# Binder design against the molybdopterin synthase sulfur carrier subunit

The target is the bacterial molybdopterin synthase sulfur carrier subunit.

Target sequence: MQEDPACLPVIVKLPAALVRLFPEASRQVEIPASVATVGDAIDALDRRWPGMRDRICDTTPSIRRHMNVFVSGERATLETRLAPGAEVVVLTAISGG

Starting minibinder: DELAEEIEDILEFLISFMLRAHQRNIPPARIRREIRRFIDYIIRRFREAADEEDEEELRQYEAILMFLYRRAIRLYRRRFGNDQ

The two are predicted to dock like this:
Amino acid sequence: MQEDPACLPVIVKLPAALVRLFPEASRQVEIPASVATVGDAIDALDRRWPGMRDRICDTTPSIRRHMNVFVSGERATLETRLAPGAEVVVLTAISGG
Amino acid sequence: DELAEEIEDILEFLISFMLRAHQRNIPPARIRREIRRFIDYIIRRFREAADEEDEEELRQYEAILMFLYRRAIRLYRRRFGNDQ
């Protein structure tokens, strides 16, 4: 039984700068398919690595100005919905401008 | 060298995107267009975060991202050939 659509995880790719800050974090993380939005996926990351949400989001909440998030190649917000198997890519602009 | 890490993360993202798009038989012209849209978006985000009056810094950042665009396209052609 391969590729059960209800079981396809959301894949989160994290930038090097973020992974260095959290013990045992990896550049690619699987999140359960039950998450509905980008915000939910980030909350799941924060449960595994406390502080991860604060690095990606401000207190508004919104994605921080020096962070960029994409879902399957397209620009995303915290409210962007996630299909099973979606790819969430987090990029950081450390120099921030 | 956080700028270097940022550049490498962006390049890795572009390479992964190009590999997946190639596997899905997306035409090279469309792949280039989507990469350019990504670069333009990143430049816009940088401009929104930066001071509006710093035109030289914006030009330099755009030049770096355009270099990344050209590098990504060159790596794609080398890996998958020029006939595609």

All structures and outcomes described here are computed predictions, not experimental measurements.

## Round 1

With Glu2Pro + Glu6Leu + Arg20Ile + Arg45Ile in the binder, predicted binding weakens. Neither this variant nor the starting design docks convincingly, so contacts cannot explain the loss. The starting design remains the template, the best so far and the basis for further replacements.

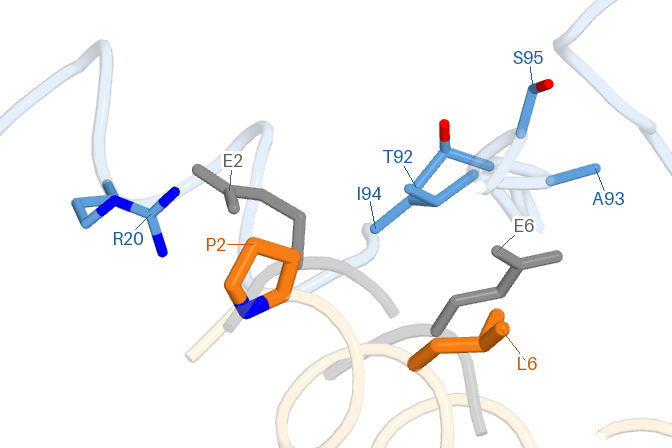
Glu6Leu and Glu2Pro (old side chains gray, new orange) are shown with target Arg20 and Thr92 to Ser95 (blue). Throughout, dashed lines are the polar contacts of just the one model drawn; the text counts only contacts that most of the models share.

## Round 2

Provided Glu2Gln + Phe13His + Ala49Gln + Ala50Asn are present, the binder's modelled hold loosens. Three nonpolar side chains become polar, but the binding mode is still unresolved and the cause unclear. The template stands.

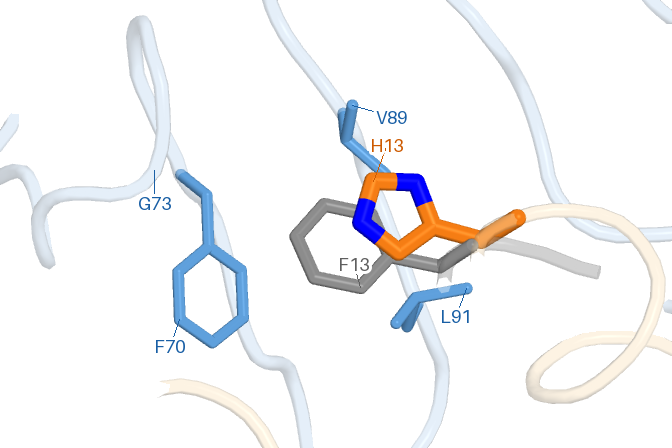
Phe13His is shown with target Phe70, Gly73, Val89 and Leu91.

## Round 3

Upon Glu5Asp + Ile42Leu + Glu57His, the complex is predicted to form more readily. A defined interface appears. Binder Asp5, on helix 1, rests against target Ala16 and forms a salt bridge with target Arg20. Leu42, on helix 2, meets target Asn68, while His57, on helix 3, has no lasting partner. Charge pairing and packing may both contribute. This variant becomes the template.

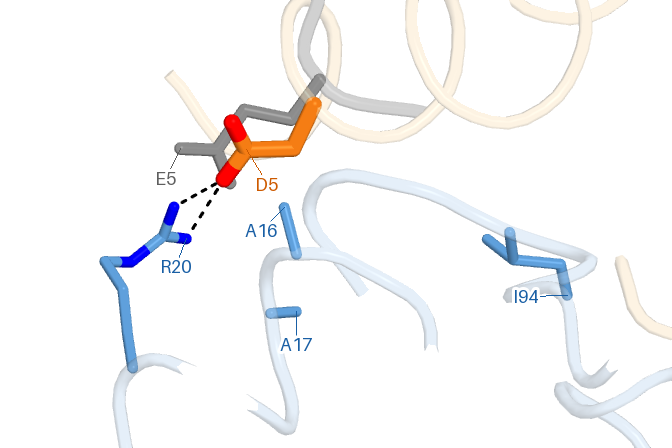
Glu5Asp is shown with target Ala16, Ala17, Arg20 and Ile94.

## Round 4

Calculations indicate that Phe38Asn + His57Glu strongly disfavors complex formation. The template's Phe38, on helix 2, covers target Phe70 and Leu91, and the variant no longer docks reliably. A small polar amide probably suits this hydrophobic patch poorly, although the reversion at 57 may share responsibility. Both are dropped.

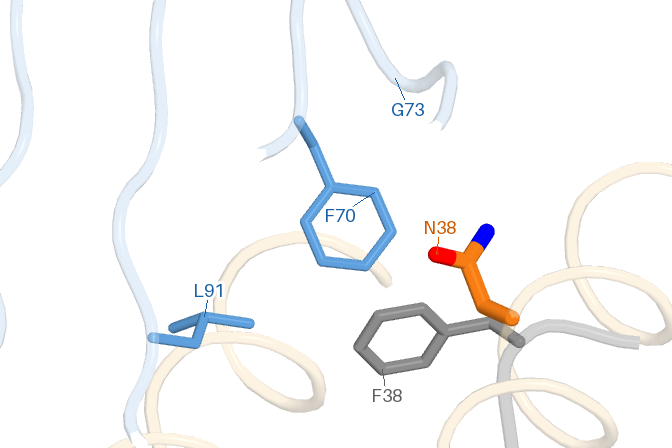
Phe38Asn, laid onto the template's pose, is shown with target Phe70, Gly73 and Leu91.

## Round 5

With Glu2Pro + Leu3Phe + Ala49Leu + Tyr61Phe, predicted binding weakens. In the template, Glu2, Ala49 and Tyr61 only graze target Gly96, Arg65 and Ala93, respectively, and Leu3 has no regular contact. Such marginal contacts do little to explain why the variant's placement becomes uncertain. The template is kept.

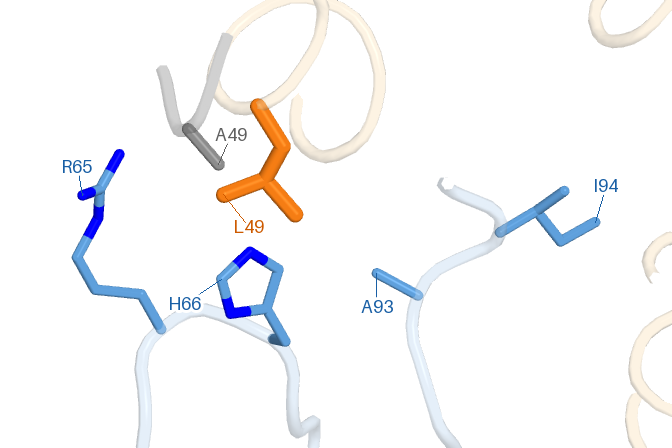
Ala49Leu is shown with target Arg65, His66, Ala93 and Ile94.

## Round 6

Provided Asp5Gly + Arg44Pro + Arg45Phe are present, the modelled hold loosens greatly. No clear binding mode survives. Glycine cannot make Asp5's salt bridge, and phenylalanine cannot reproduce binder Arg45's hydrogen bonds to target Asn68 and the Met67 backbone. Proline removes a positive charge near target Arg75 but probably disrupts helix 2. The set is discarded.

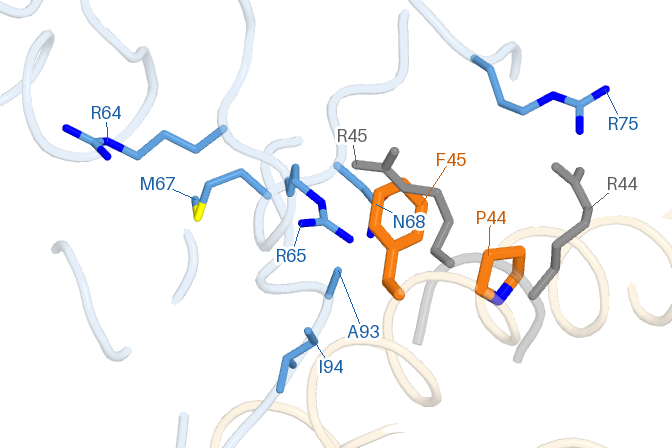
Arg45Phe and Arg44Pro, laid onto the template's pose, are shown with target Arg64, Arg65, Met67, Asn68 and Arg75.

## Round 7

Upon Glu2Asn + Glu6Phe, the complex is expected to form less readily. The template's Glu6 lies along target Ala93 and Ile94 and hydrogen-bonds to the Ser95 backbone. A rigid ring may fit this loop poorly, though the variant's docking is too uncertain to tell. The template is unchanged.

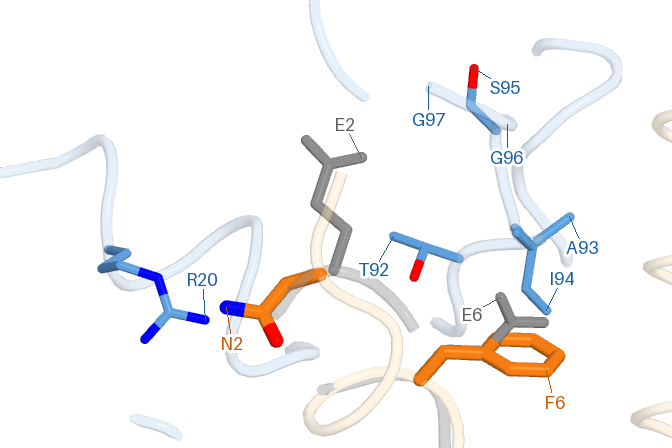
Glu6Phe and Glu2Asn are shown with target Arg20 and Thr92 to Gly97.

## Round 8

Calculations indicate that Glu2Leu + Glu48Asp is roughly neutral toward complex formation. Binder position 2 trades a glancing contact with target Gly96 for packing against Gly97. Position 48 keeps its hydrogen bond to target Arg65, plausibly because it bonds through its own backbone. Neither replacement is adopted.

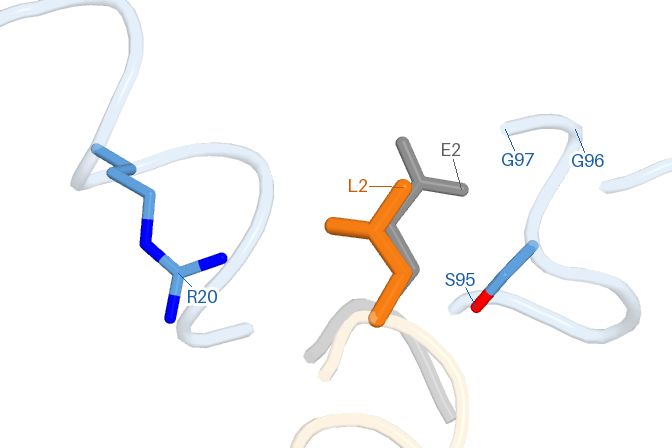
Glu2Leu is shown with target Arg20, Ser95, Gly96 and Gly97.

## Round 9

With Glu2Pro + Tyr41Phe + Phe46His + Ala49Leu, predicted binding weakens. The template's Tyr41 lies against target Phe70 and Arg75, and its Phe46 brushes target Ala93 and Ile94. Removing a hydroxyl from one ring and making the other more polar could matter, but the variant has no dependable placement to inspect. The template stays.

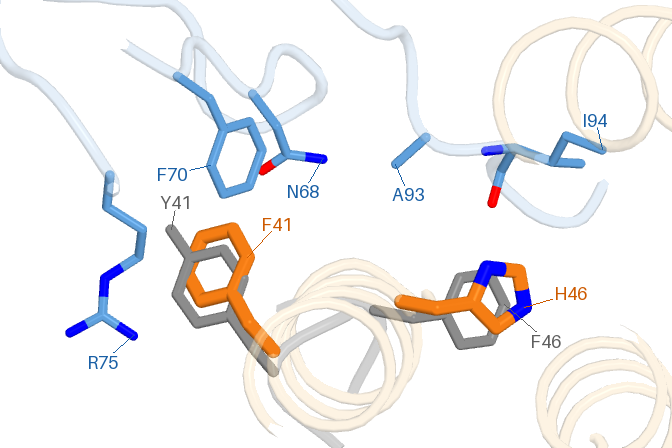
Tyr41Phe and Phe46His are shown with target Asn68, Phe70, Arg75, Ala93 and Ile94.

## Round 10

Provided Leu3Ile + Glu6Arg + Ser16Gly + Glu48Thr are present, the modelled hold loosens sharply. The defined interface disappears. Arginine reverses the charge beside the target's Ala93 to Ser95 loop. Glycine replaces a serine that skims target Lys13 and Glu87, and may destabilize helix 1. None is retained.

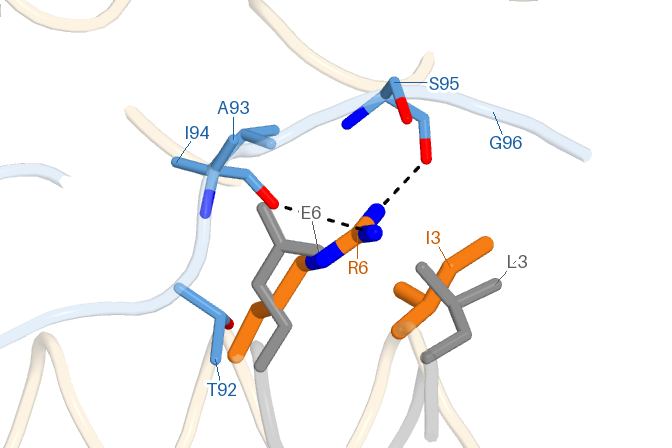
Glu6Arg and Leu3Ile are shown with target Thr92 to Gly96.

## Round 11

Upon Glu2Asp + Glu6His + Glu12Leu, the complex is predicted to form less readily. Docking again becomes ambiguous. Leucine cannot maintain binder Glu12's salt bridge with target Arg27, and histidine puts another ring at position 6. Either could contribute. The template stands.

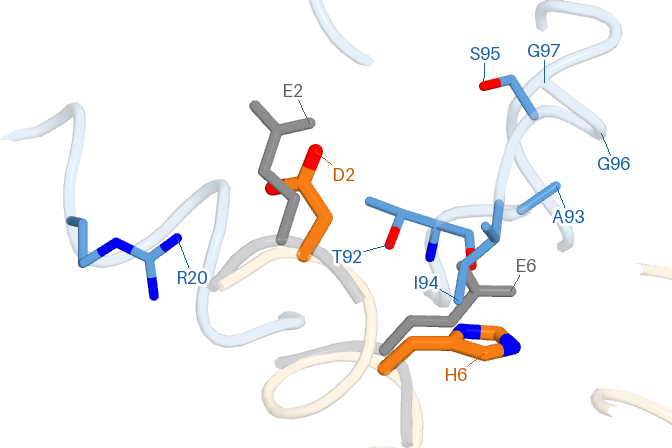
Glu6His and Glu2Asp are shown with target Arg20 and Thr92 to Gly97.

## Round 12

Calculations indicate that Glu2Thr + Leu3Gln + Glu12Arg + Ala49Leu disfavors complex formation. Binder Arg12 puts a positive charge where glutamate paired with target Arg27, so repulsion is plausible. However, the binding mode is unresolved, and Ala49Leu also features in two earlier setbacks. The set is dropped.

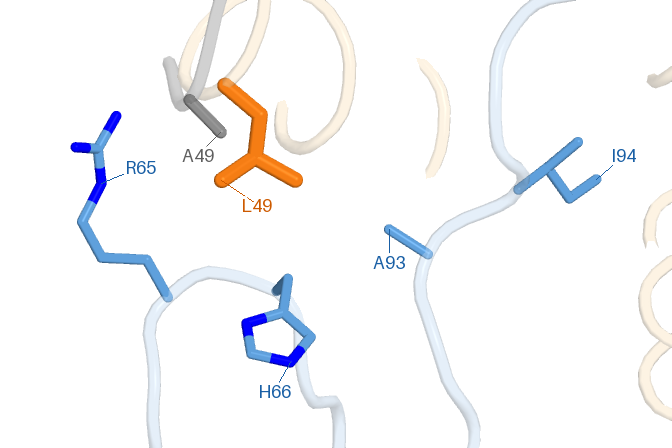
Ala49Leu is shown with target Arg65, His66, Ala93 and Ile94.

## Round 13

With Glu6Ile + Asp9Asn + Phe38Ile + Leu42Met, predicted binding improves greatly. Binder position 6 gives up its hydrogen bond to target Ser95 and packs against Thr92 and Ala93. Asn9 keeps the contact with target Pro15 and the hydrogen bond to the Ala16 backbone, but loses the salt bridge to Arg27. Ile38 retains target Phe70 without Leu91, and Met42 shifts from Asn68 to Phe70.

Elsewhere, binder Phe17, Gln60 and Tyr61 settle against target Gly73, Ile94 and Ala93, respectively. Better nonpolar fit seems to outweigh the lost polar bonds, though no single replacement can be credited. This variant becomes the template.

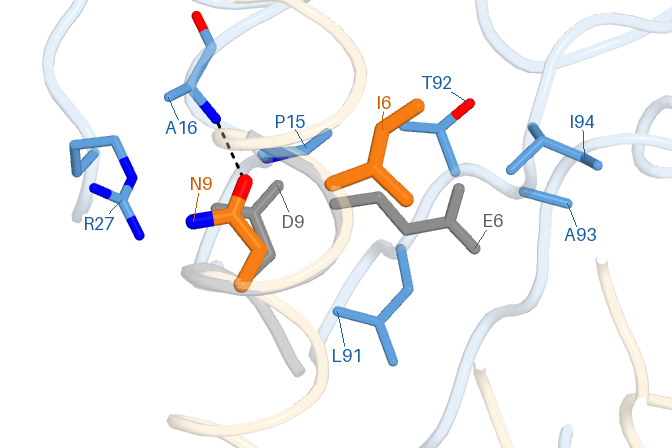
Glu6Ile and Asp9Asn are shown with target Pro15, Ala16, Arg27 and Leu91 to Ile94.

## Round 14

Provided Asn9Asp + Phe46Tyr are present, the modelled hold tightens. Binder Asp9 regains the salt bridge to target Arg27 and keeps its other contacts, while binder Glu12 loses its own bridge to that arginine. The ring at 46 moves from target His66 and Ala93 to Ala93 and Ile94. Either change may help, and both enter the template.

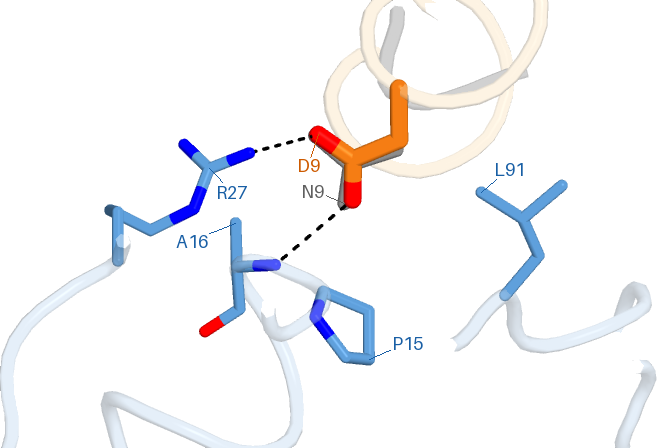
Asn9Asp is shown with target Pro15, Ala16, Arg27 and Leu91.

## Round 15

Upon Phe17Ala + Met42Leu + Ala49Leu, the complex is expected to form far less readily. Binder Ala17 no longer reaches target Gly73. Leu42 adds target Asn68 to its Phe70 contact, and Leu49 extends from target Arg65 to His66. Binder Glu12 regains its bridge, and Arg45 bonds to the target's Arg65 backbone.

However, binder Tyr46 and Tyr61 lose target Ala93, and Gln60 loses Ile94. Extra bulk at 49 may pry the binder away from that loop. The template is kept.

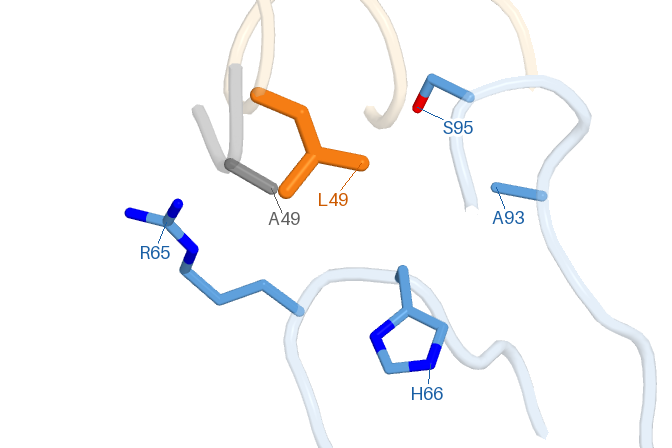
Ala49Leu is shown with target Arg65, His66, Ala93 and Ser95.

## Round 16

Calculations indicate that Arg20Leu + Tyr41Phe + Arg45Asn + Tyr61Phe strongly disfavors complex formation. Binder position 20 loses its faint contact with target Ser72 and Gly73, and the ring at 41 slips from target Phe70 to Asn68, keeping Arg75. Binder Arg45 hydrogen-bonds to target Asn68 and the Arg64 and Met67 backbones; the shorter Asn45 bonds only to the Arg65 and Met67 backbones. Phe61 preserves tyrosine's contacts.

Among other shifts, binder Gln60 leaves target Ile94, and binder Glu34 approaches the like-charged target Glu74. The changes at 41 and 45 are plausible causes, but neither is isolated. The template stands.

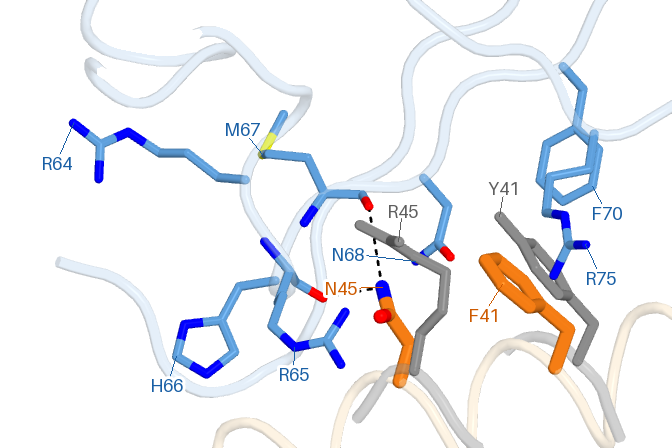
Arg45Asn and Tyr41Phe are shown with target Arg64 to Asn68, Phe70 and Arg75.

## What the predictions favor

The best design comes from round 14 and is predicted to bind far better than the start, with a confidently modelled interface. It carries Glu5Asp + Glu6Ile + Phe38Ile + Ile42Met + Phe46Tyr + Glu57His.

Final minibinder: DELADIIEDILEFLISFMLRAHQRNIPPARIRREIRRIIDYMIRRYREAADEEDEEHLRQYEAILMFLYRRAIRLYRRRFGNDQ

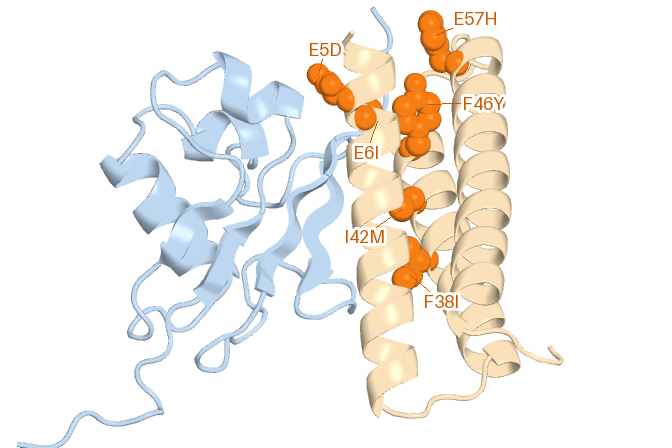
The final complex shows the target in pale blue, the binder in pale orange and side chains that differ from the start as orange spheres.

The predictions favor nonpolar cover for the target's strands. Binder Phe13 meets target Phe70, Val89 and Leu91, while Ile38, Tyr41 and Met42 converge on Phe70, and Phe17 covers nearby Gly73. The target's Thr92 to Gly96 stretch takes a branched aliphatic Ile6 together with Tyr46, His57, Gln60 and Tyr61.

Polar anchors complete the interface. Aspartates at binder positions 5 and 9 pair with target Arg20 and Arg27, and a long hydrogen-bond donor, Arg45, reaches target Asn68 and the adjacent backbone. A small Ala49 fits beside target Arg65.

Because replacements always come in groups, the cautions are tentative. The predictions argue against polar residues at binder positions 13 and 38, rings or arginine at 6, leucine at 49, and glycine or proline within the helices, and against giving up Phe17, Tyr41 or Arg45.